Designing a nanobody against an HPr family phosphocarrier protein

The target is an HPr family phosphocarrier protein from Eubacteriales, or possibly one domain of it. The site considered here spans helices, part of a strand and nearby loops, with both nonpolar and charged side chains.

Target sequence: METATILLDNGDKVNRFVTAMSKYRCPIHLTTKRYKVDAKSLIGIFGMDLTKPLTVEIGTPNHQVEREQIDAVLQDLEEFAVSAAL

Starting nanobody (VHH): EVQLVESGGGLVQAGGSLRLSCAASGFTVSSHEMYWYRQAPGKEREWVAAINSDGVTVYADSVKGRFTISRDNSKNTVYLQMNSLKPEDTAVYYCNVILRSEDYDSPAYWGQGTQVTVSS

Modelled complex:
Amino acid sequence: METATILLDNGDKVNRFVTAMSKYRCPIHLTTKRYKVDAKSLIGIFGMDLTKPLTVEIGTPNHQVEREQIDAVLQDLEEFAVSAAL
Amino acid sequence: EVQLVESGGGLVQAGGSLRLSCAASGFTVSSHEMYWYRQAPGKEREWVAAINSDGVTVYADSVKGRFTISRDNSKNTVYLQMNSLKPEDTAVYYCNVILRSEDYDSPAYWGQGTQVTVSS
């Protein structure tokens, strides 16, 4: 299971994020300290506190994801990075 | 076999209405979050509306107040009622579902799309 940190602080980002994650067959979740939701669920995501960084979890303990898929997901996540570092 | 078949598209004048249907087979629509997306020529596909198993709905800002997503569980069908149509609503409309599995991939399924053309 691989993770990344993102910020989805407006509805356009949420729309683009869900659309991008929906391309992948593997399980992908968004987590905070209190909540875990399906990264492909728009309704679930709008229920989270979007003013704060979110952790993306790629795969689950019971579902190993191929390296190529993980790398593709991580590449798509770059536009949602928390910092302006890149 | 999972299938999604959209229908109800067509040519309509601005200000008019259309009702799109998405007939589903191979799964139960009331047990999943169902989506409508659209793609205009030369643009990226964009989300329009969603309805979950609890009947909660959400809409993109560009269609809020004009479009209504609903479903008929006895027909295993999802609808998109489109009112006050504008030329910028011209697009191919797709329905979509993601079937989750705890132990396997969670594949996304798309219909073939139905064309909506709004003339001024």

Residues are numbered sequentially along each chain, not by an antibody scheme, and all substitutions are in the binder. Every structure and binding outcome here is computed, and none is measured. The starting design, which has no reliably modelled position on the target, is the current lead at the outset.

Candidate 1 makes V56T + D103Y, in CDR2 and CDR3, where neither original residue has dependable contacts. How does it compare with the start?

Result: It scores below the start and is dropped. Neither design can be placed with confidence, so contacts cannot explain the difference.

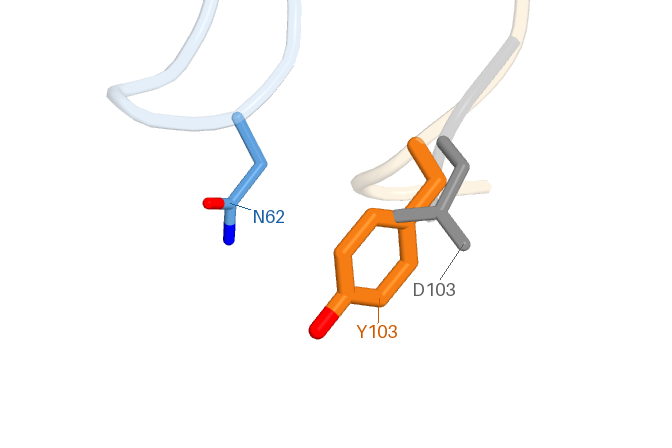
D103Y near target N62, with the old side chain gray, the new one orange and target residues blue. The close-ups each come from a single predicted structure, whose polar contacts are dashed; only those that persist from model to model count as bonds in the text.

Candidate 2 makes V56M + R100T in the same two loops, again with no known contacts to go on. What happens?

Result: This pair underperforms in silico and is set aside. Its placement remains uncertain, leaving no structural explanation.

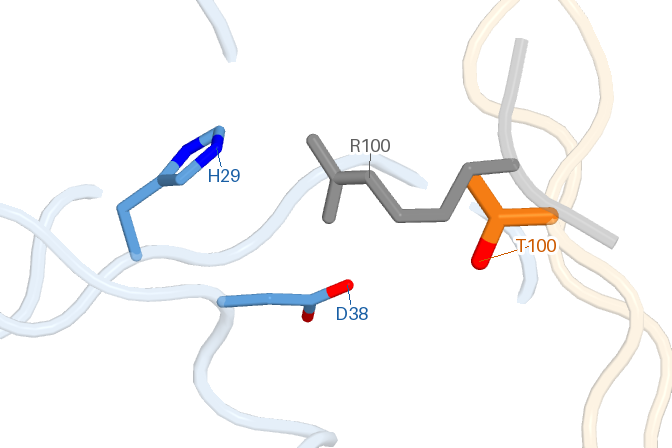
R100T, with target H29 and D38.

Candidate 3 makes Y35T in CDR1, where the tyrosine has no established partner. What does a smaller side chain do here?

Result: It is predicted to bind far more tightly and becomes the current lead. The nanobody now has a credible position on the target, although T35 only grazes target L42. The gain may therefore come from removing a bulky ring that obstructs the fit.

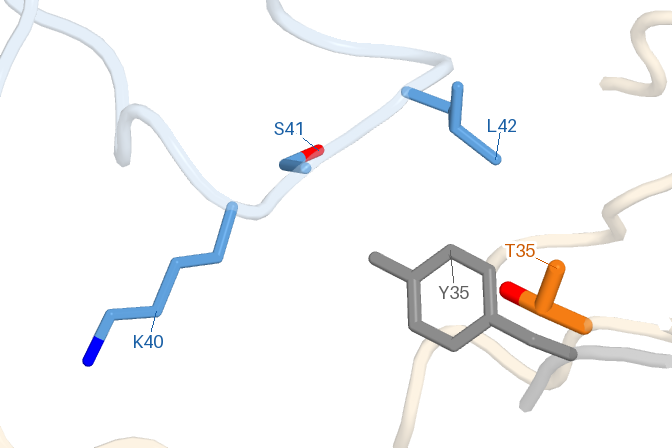
Y35T, with target K40, S41 and L42.

Candidate 4 adds V58L + D103Y. V58 in CDR2 rests against target I43 and F46, while D103 hydrogen-bonds to target T60 and N62. How does the pair fare?

Result: It outperforms the current lead in silico, and both substitutions are carried forward. L58 reaches target L42 as well as I43 and F46, and Y103 trades the hydrogen bonds for contact with target H63. Among other adjustments, binder I98 meets target S22 and binder A50 leaves target L42. Leucine plausibly covers the hydrophobic patch better, but the credit cannot be divided.

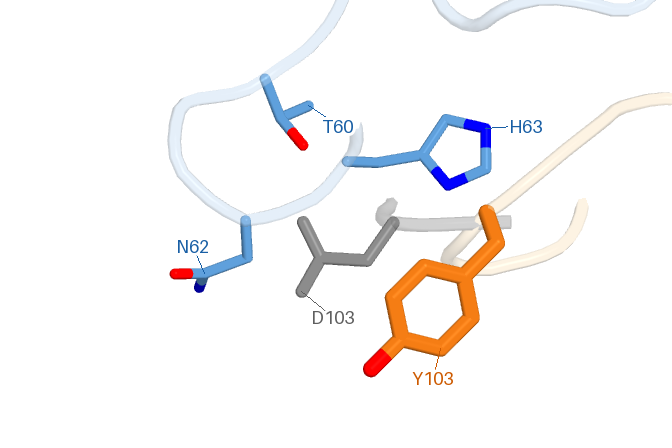
D103Y, with target T60, N62 and H63.

Candidate 5 makes L58Y + Y104M. L58 covers target L42, I43 and F46, and Y104 in CDR3 lies against target R25. What follows?

Result: Predicted binding is far weaker, and the complex can no longer be modelled reliably. Tyrosine may be too large at 58, or the ring may be missed at 104.

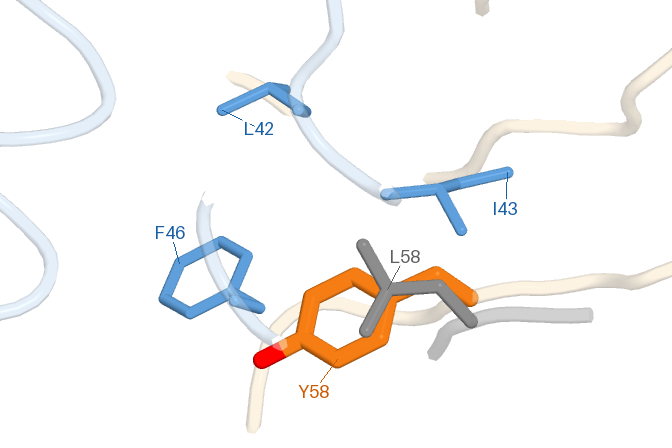
L58Y, with target L42, I43 and F46.

Candidate 6 makes R100K. The arginine lies against target D38 and K40, forming a salt bridge with the first and a hydrogen bond to the backbone of the second. How does lysine compare?

Result: It scores below the current lead. K100 still touches target D38 but makes neither polar interaction, and binder contacts with target I43, S22 and H63 are lost elsewhere. In this setting, arginine's branched tip seems better able to span the two target residues.

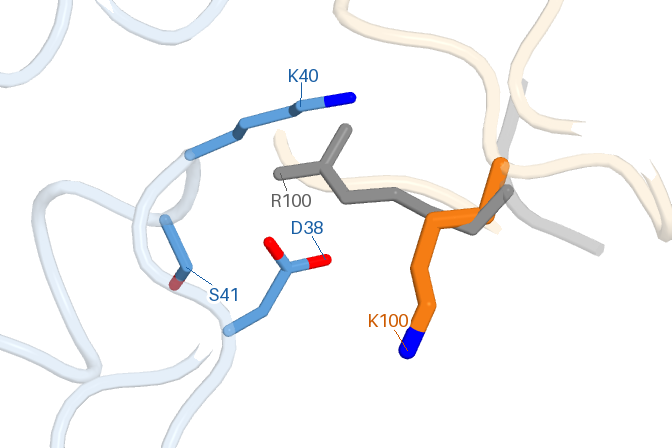
R100K, with target D38, K40 and S41.

Candidate 7 makes T35S + D105R. T35 grazes target L42. D105 in CDR3 makes backbone hydrogen bonds with target R25 and a salt bridge with target K40, while sitting near the like-charged target D38. What is the net effect?

Result: Predicted affinity is about the same, and the current lead stays. The binder shifts, with S35 still grazing target L42 and R105 only brushing target K23. New hydrogen bonds from binder Y37 and E44 to target N15 and N10, respectively, may offset the lost interactions.

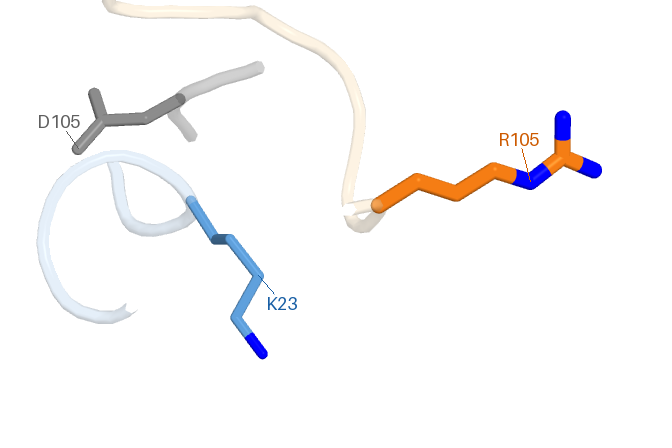
D105R near target K23, with the old binder overlaid on the new pose.

Candidate 8 makes V56T alone, at a valine that leans on target I43. What does a hydroxyl in place of a methyl do?

Result: It scores about level with the current lead and is not kept. T56 holds the same contact, probably because the two side chains are similar in shape, and binder W47 gains a backbone hydrogen bond to target N15.

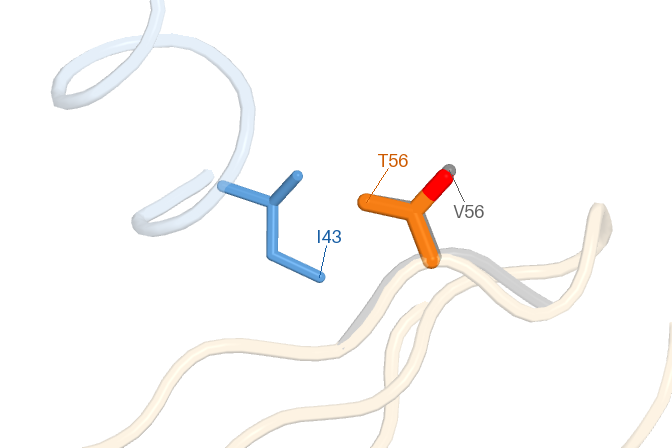
V56T, with target I43.

Candidate 9 combines V56T + R100K + A108P. V56 contacts target I43, R100 spans target D38 and K40, and A108 in CDR3 just reaches target S22. How do the three act together?

Result: The combination is predicted to bind more tightly and becomes the current lead. T56 stays on target I43, K100 forms a salt bridge with target D38 despite the nearby positive charge of target K40, and P108 settles against target S22. Binder E33 also gains a hydrogen bond to the backbone of target I43. Since V56T alone is neutral and R100K alone is unfavorable, proline probably makes the difference, perhaps by stiffening the loop, though it is never tested without the other two.

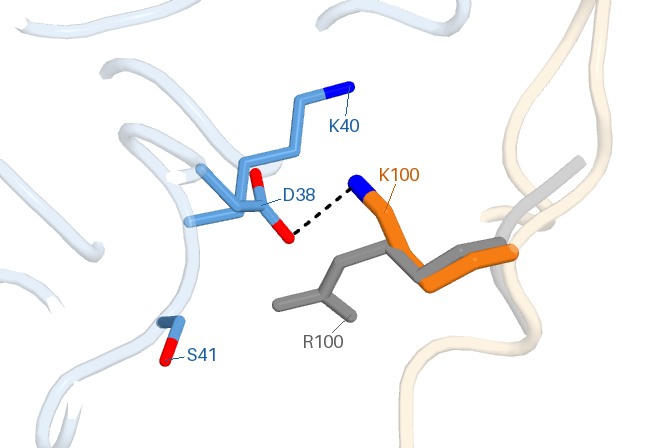
R100K beside target D38, K40 and S41.

Candidate 10 makes E33L + D105Q. E33 in CDR1 hydrogen-bonds to target S41 and the backbone of target L42 and I43, while D105 engages target R25 and K40. What comes of neutralizing both acids?

Result: The change is expected to reduce affinity sharply, and no trustworthy placement remains. Leucine cannot accept the glutamate's hydrogen bonds and glutamine cannot form a salt bridge, so either loss could be responsible.

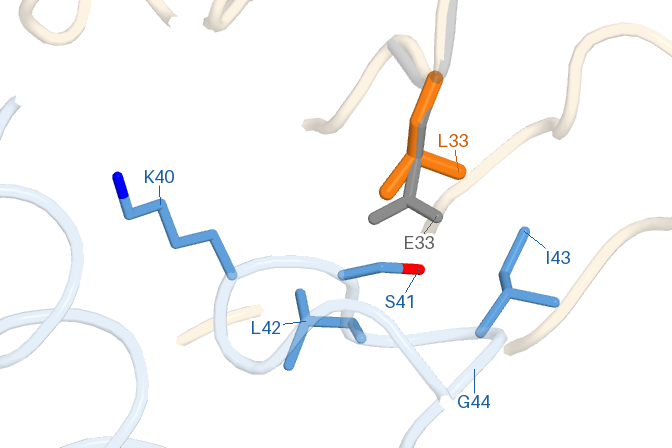
E33L overlaid on the earlier design's pose, with target K40, S41, L42, I43 and G44.

Candidate 11 makes L58V + I98L. L58 covers target L42, I43 and F46, and I98 in CDR3 touches target S22. How do these exchanges among aliphatic residues fare?

Result: They score far below the current lead. V58 retains only target I43, and L98 moves to target D38, K40 and S41. The salt bridge from binder K100 disappears, as does the bond from binder E33 to target I43. Thinner hydrophobic cover and crowding of the polar region may both contribute.

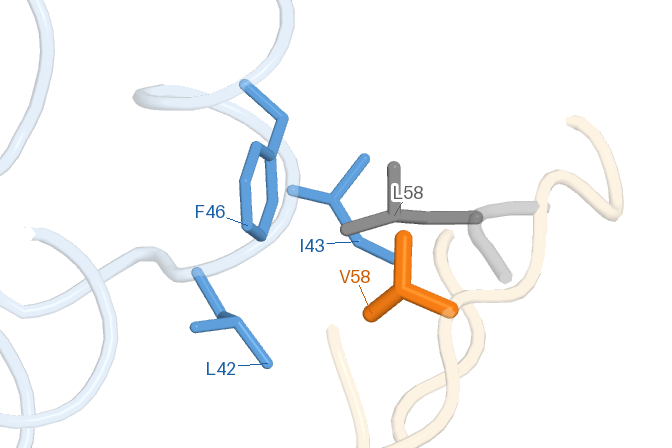
L58V, with target L42, I43 and F46.

Candidate 12 makes T35S + Y104W. T35 lightly touches target L42, and Y104 lies against target R25 and H63. What does shrinking one and enlarging the other do?

Result: The design is predicted to bind more weakly. S35 has no consistent contact, while W104 keeps the tyrosine's partners and adds target C26. Elsewhere, binder E33 and R45 lose hydrogen bonds and binder W47 leaves target F46, suggesting that a local gain comes with a poorer overall fit.

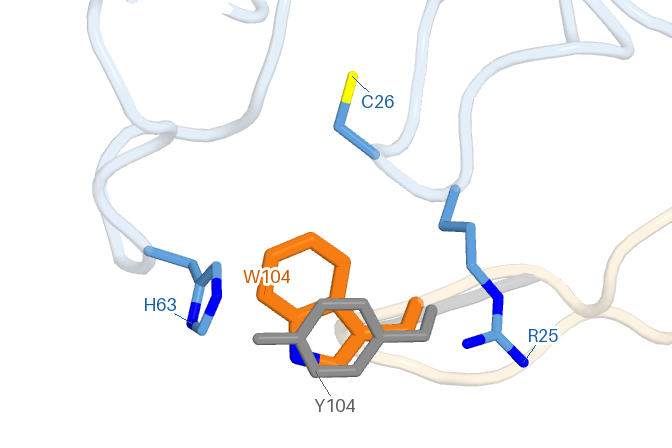
Y104W, with target R25, C26 and H63.

Candidate 13 makes K100N, at a lysine that pairs with target D38 but sits close to target K40. How does a short, neutral side chain compare?

Result: It underperforms in silico by a wide margin. N100 hardly reaches target D38, and the binder shifts, with its T56, I98 and Y104 each losing a contact. The salt bridge and the reach it requires appear to matter more than relief from charge repulsion.

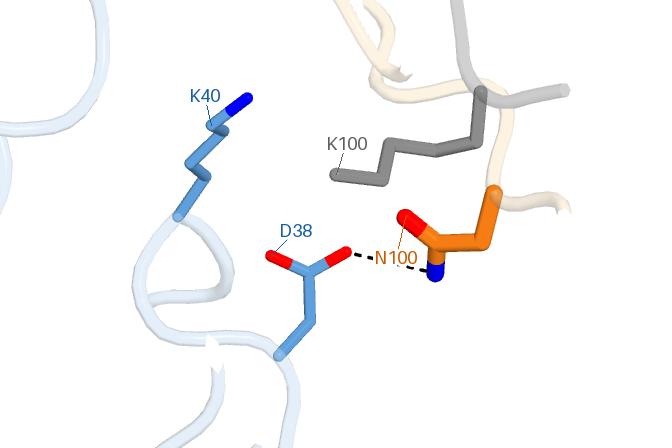
K100N, with target D38 and K40.

Candidate 14 makes K100R + Y104M + D105W. K100 pairs with target D38, Y104 contacts target R25 and H63, and D105 bonds to target R25 and K40. Where does this CDR3 rank?

Result: It scores far below the current lead, with no dependable model of the complex. Arginine at 100 is accommodated in earlier leads, so suspicion falls more on the other two substitutions, neither of which is tested alone.

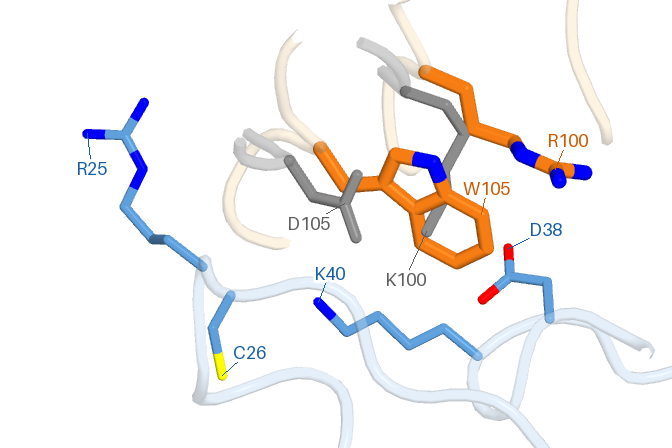
D105W and K100R overlaid on the earlier design's pose, with target R25, C26, D38 and K40.

Candidate 15 makes E33Y + A50T + I98N. E33 hydrogen-bonds to target S41, L42 and I43, A50 in CDR2 touches target I43, and I98 meets target S22. What happens when all three CDRs change?

Result: Much weaker binding is predicted, and the binder's position becomes uncertain. Loss of the E33 carboxylate is a plausible cause shared with candidate 10, but added bulk at 50 or polarity at 98 could also matter.

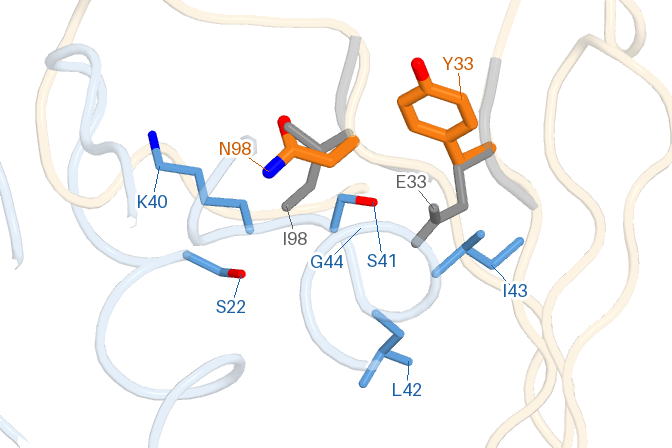
E33Y and I98N overlaid on the earlier design's pose, with target S22 and K40 through G44.

Candidate 16 makes H32V + I51L. H32 in CDR1 has no lasting target contact, and I51 in CDR2 only skims target I43. What is the effect?

Result: Expected affinity is essentially unchanged, and neither substitution is kept. V32 likewise has no steady partner and L51 still skims target I43, which suggests that both positions are peripheral.

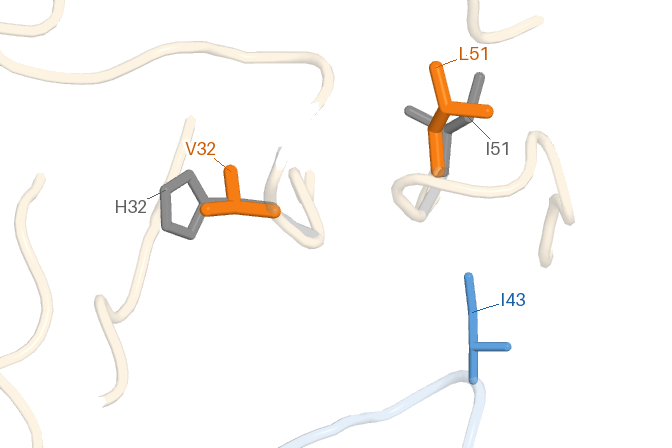
I51L and H32V, with target I43.

Candidate 17 makes I51M + Y104R. I51 skims target I43, and Y104 rests against target R25 and H63. How does this pair compare?

Result: It roughly ties with the current lead, which is retained. M51 remains marginal, and R104 lies against target R25 despite their like charges, while binder Y103 picks up target H63. Arginines can stack on one another, which may explain the tolerance.

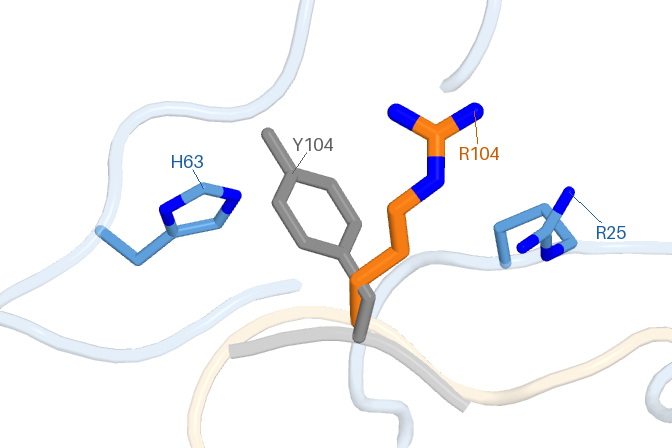
Y104R, with target R25 and H63.

The best design overall is candidate 9, which carries Y35T + V56T + V58L + R100K + D103Y + A108P. It is predicted to bind far more tightly than the start, and its interface is modelled with moderate confidence.

Final sequence: EVQLVESGGGLVQAGGSLRLSCAASGFTVSSHEMTWYRQAPGKEREWVAAINSDGTTLYADSVKGRFTISRDNSKNTVYLQMNSLKPEDTAVYYCNVILKSEYYDSPPYWGQGTQVTVSS

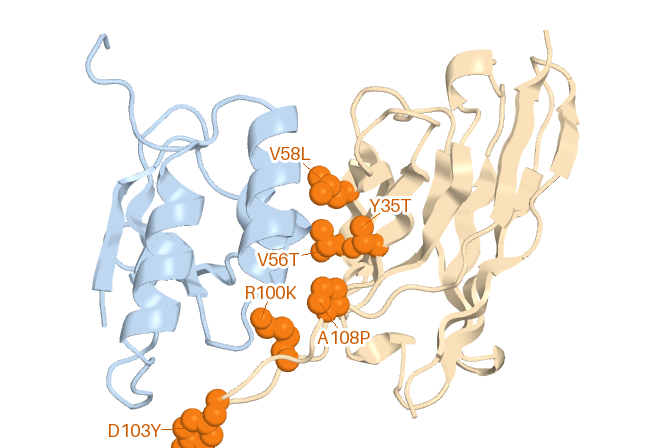
The final complex, with the target pale blue, the binder pale orange and side chains that differ from the start as orange spheres.

The predictions favor a binder that covers the hydrophobic patch of target L42, I43 and F46. Leucine at binder position 58 reaches across it, supported by binder W47, A50, N52 and T56. They also favor a small residue such as threonine at binder 35, and a glutamate at 33 to accept hydrogen bonds from target S41 and the adjoining backbone. Framework residues R45 and W47 add backbone hydrogen bonds to target N15.

In CDR3, the favored pattern is a long, positive side chain at 100 for target D38, aspartate at 105 for target R25 and K40, and isoleucine at 98 with proline at 108 against target S22. Binder Y104 and P107 lie against target R25. Arginine appears tolerable at 104, and at 105 with a shifted pose, while binder positions 32 and 51 accept the changes tried.

The clearest things to avoid in the binder are tyrosine at 35 and asparagine at 100. Replacing E33 or I98, moving away from L58, and placing methionine or tryptophan at 104 or glutamine or tryptophan at 105 also accompany weaker predicted binding, although that evidence comes only from combined substitutions.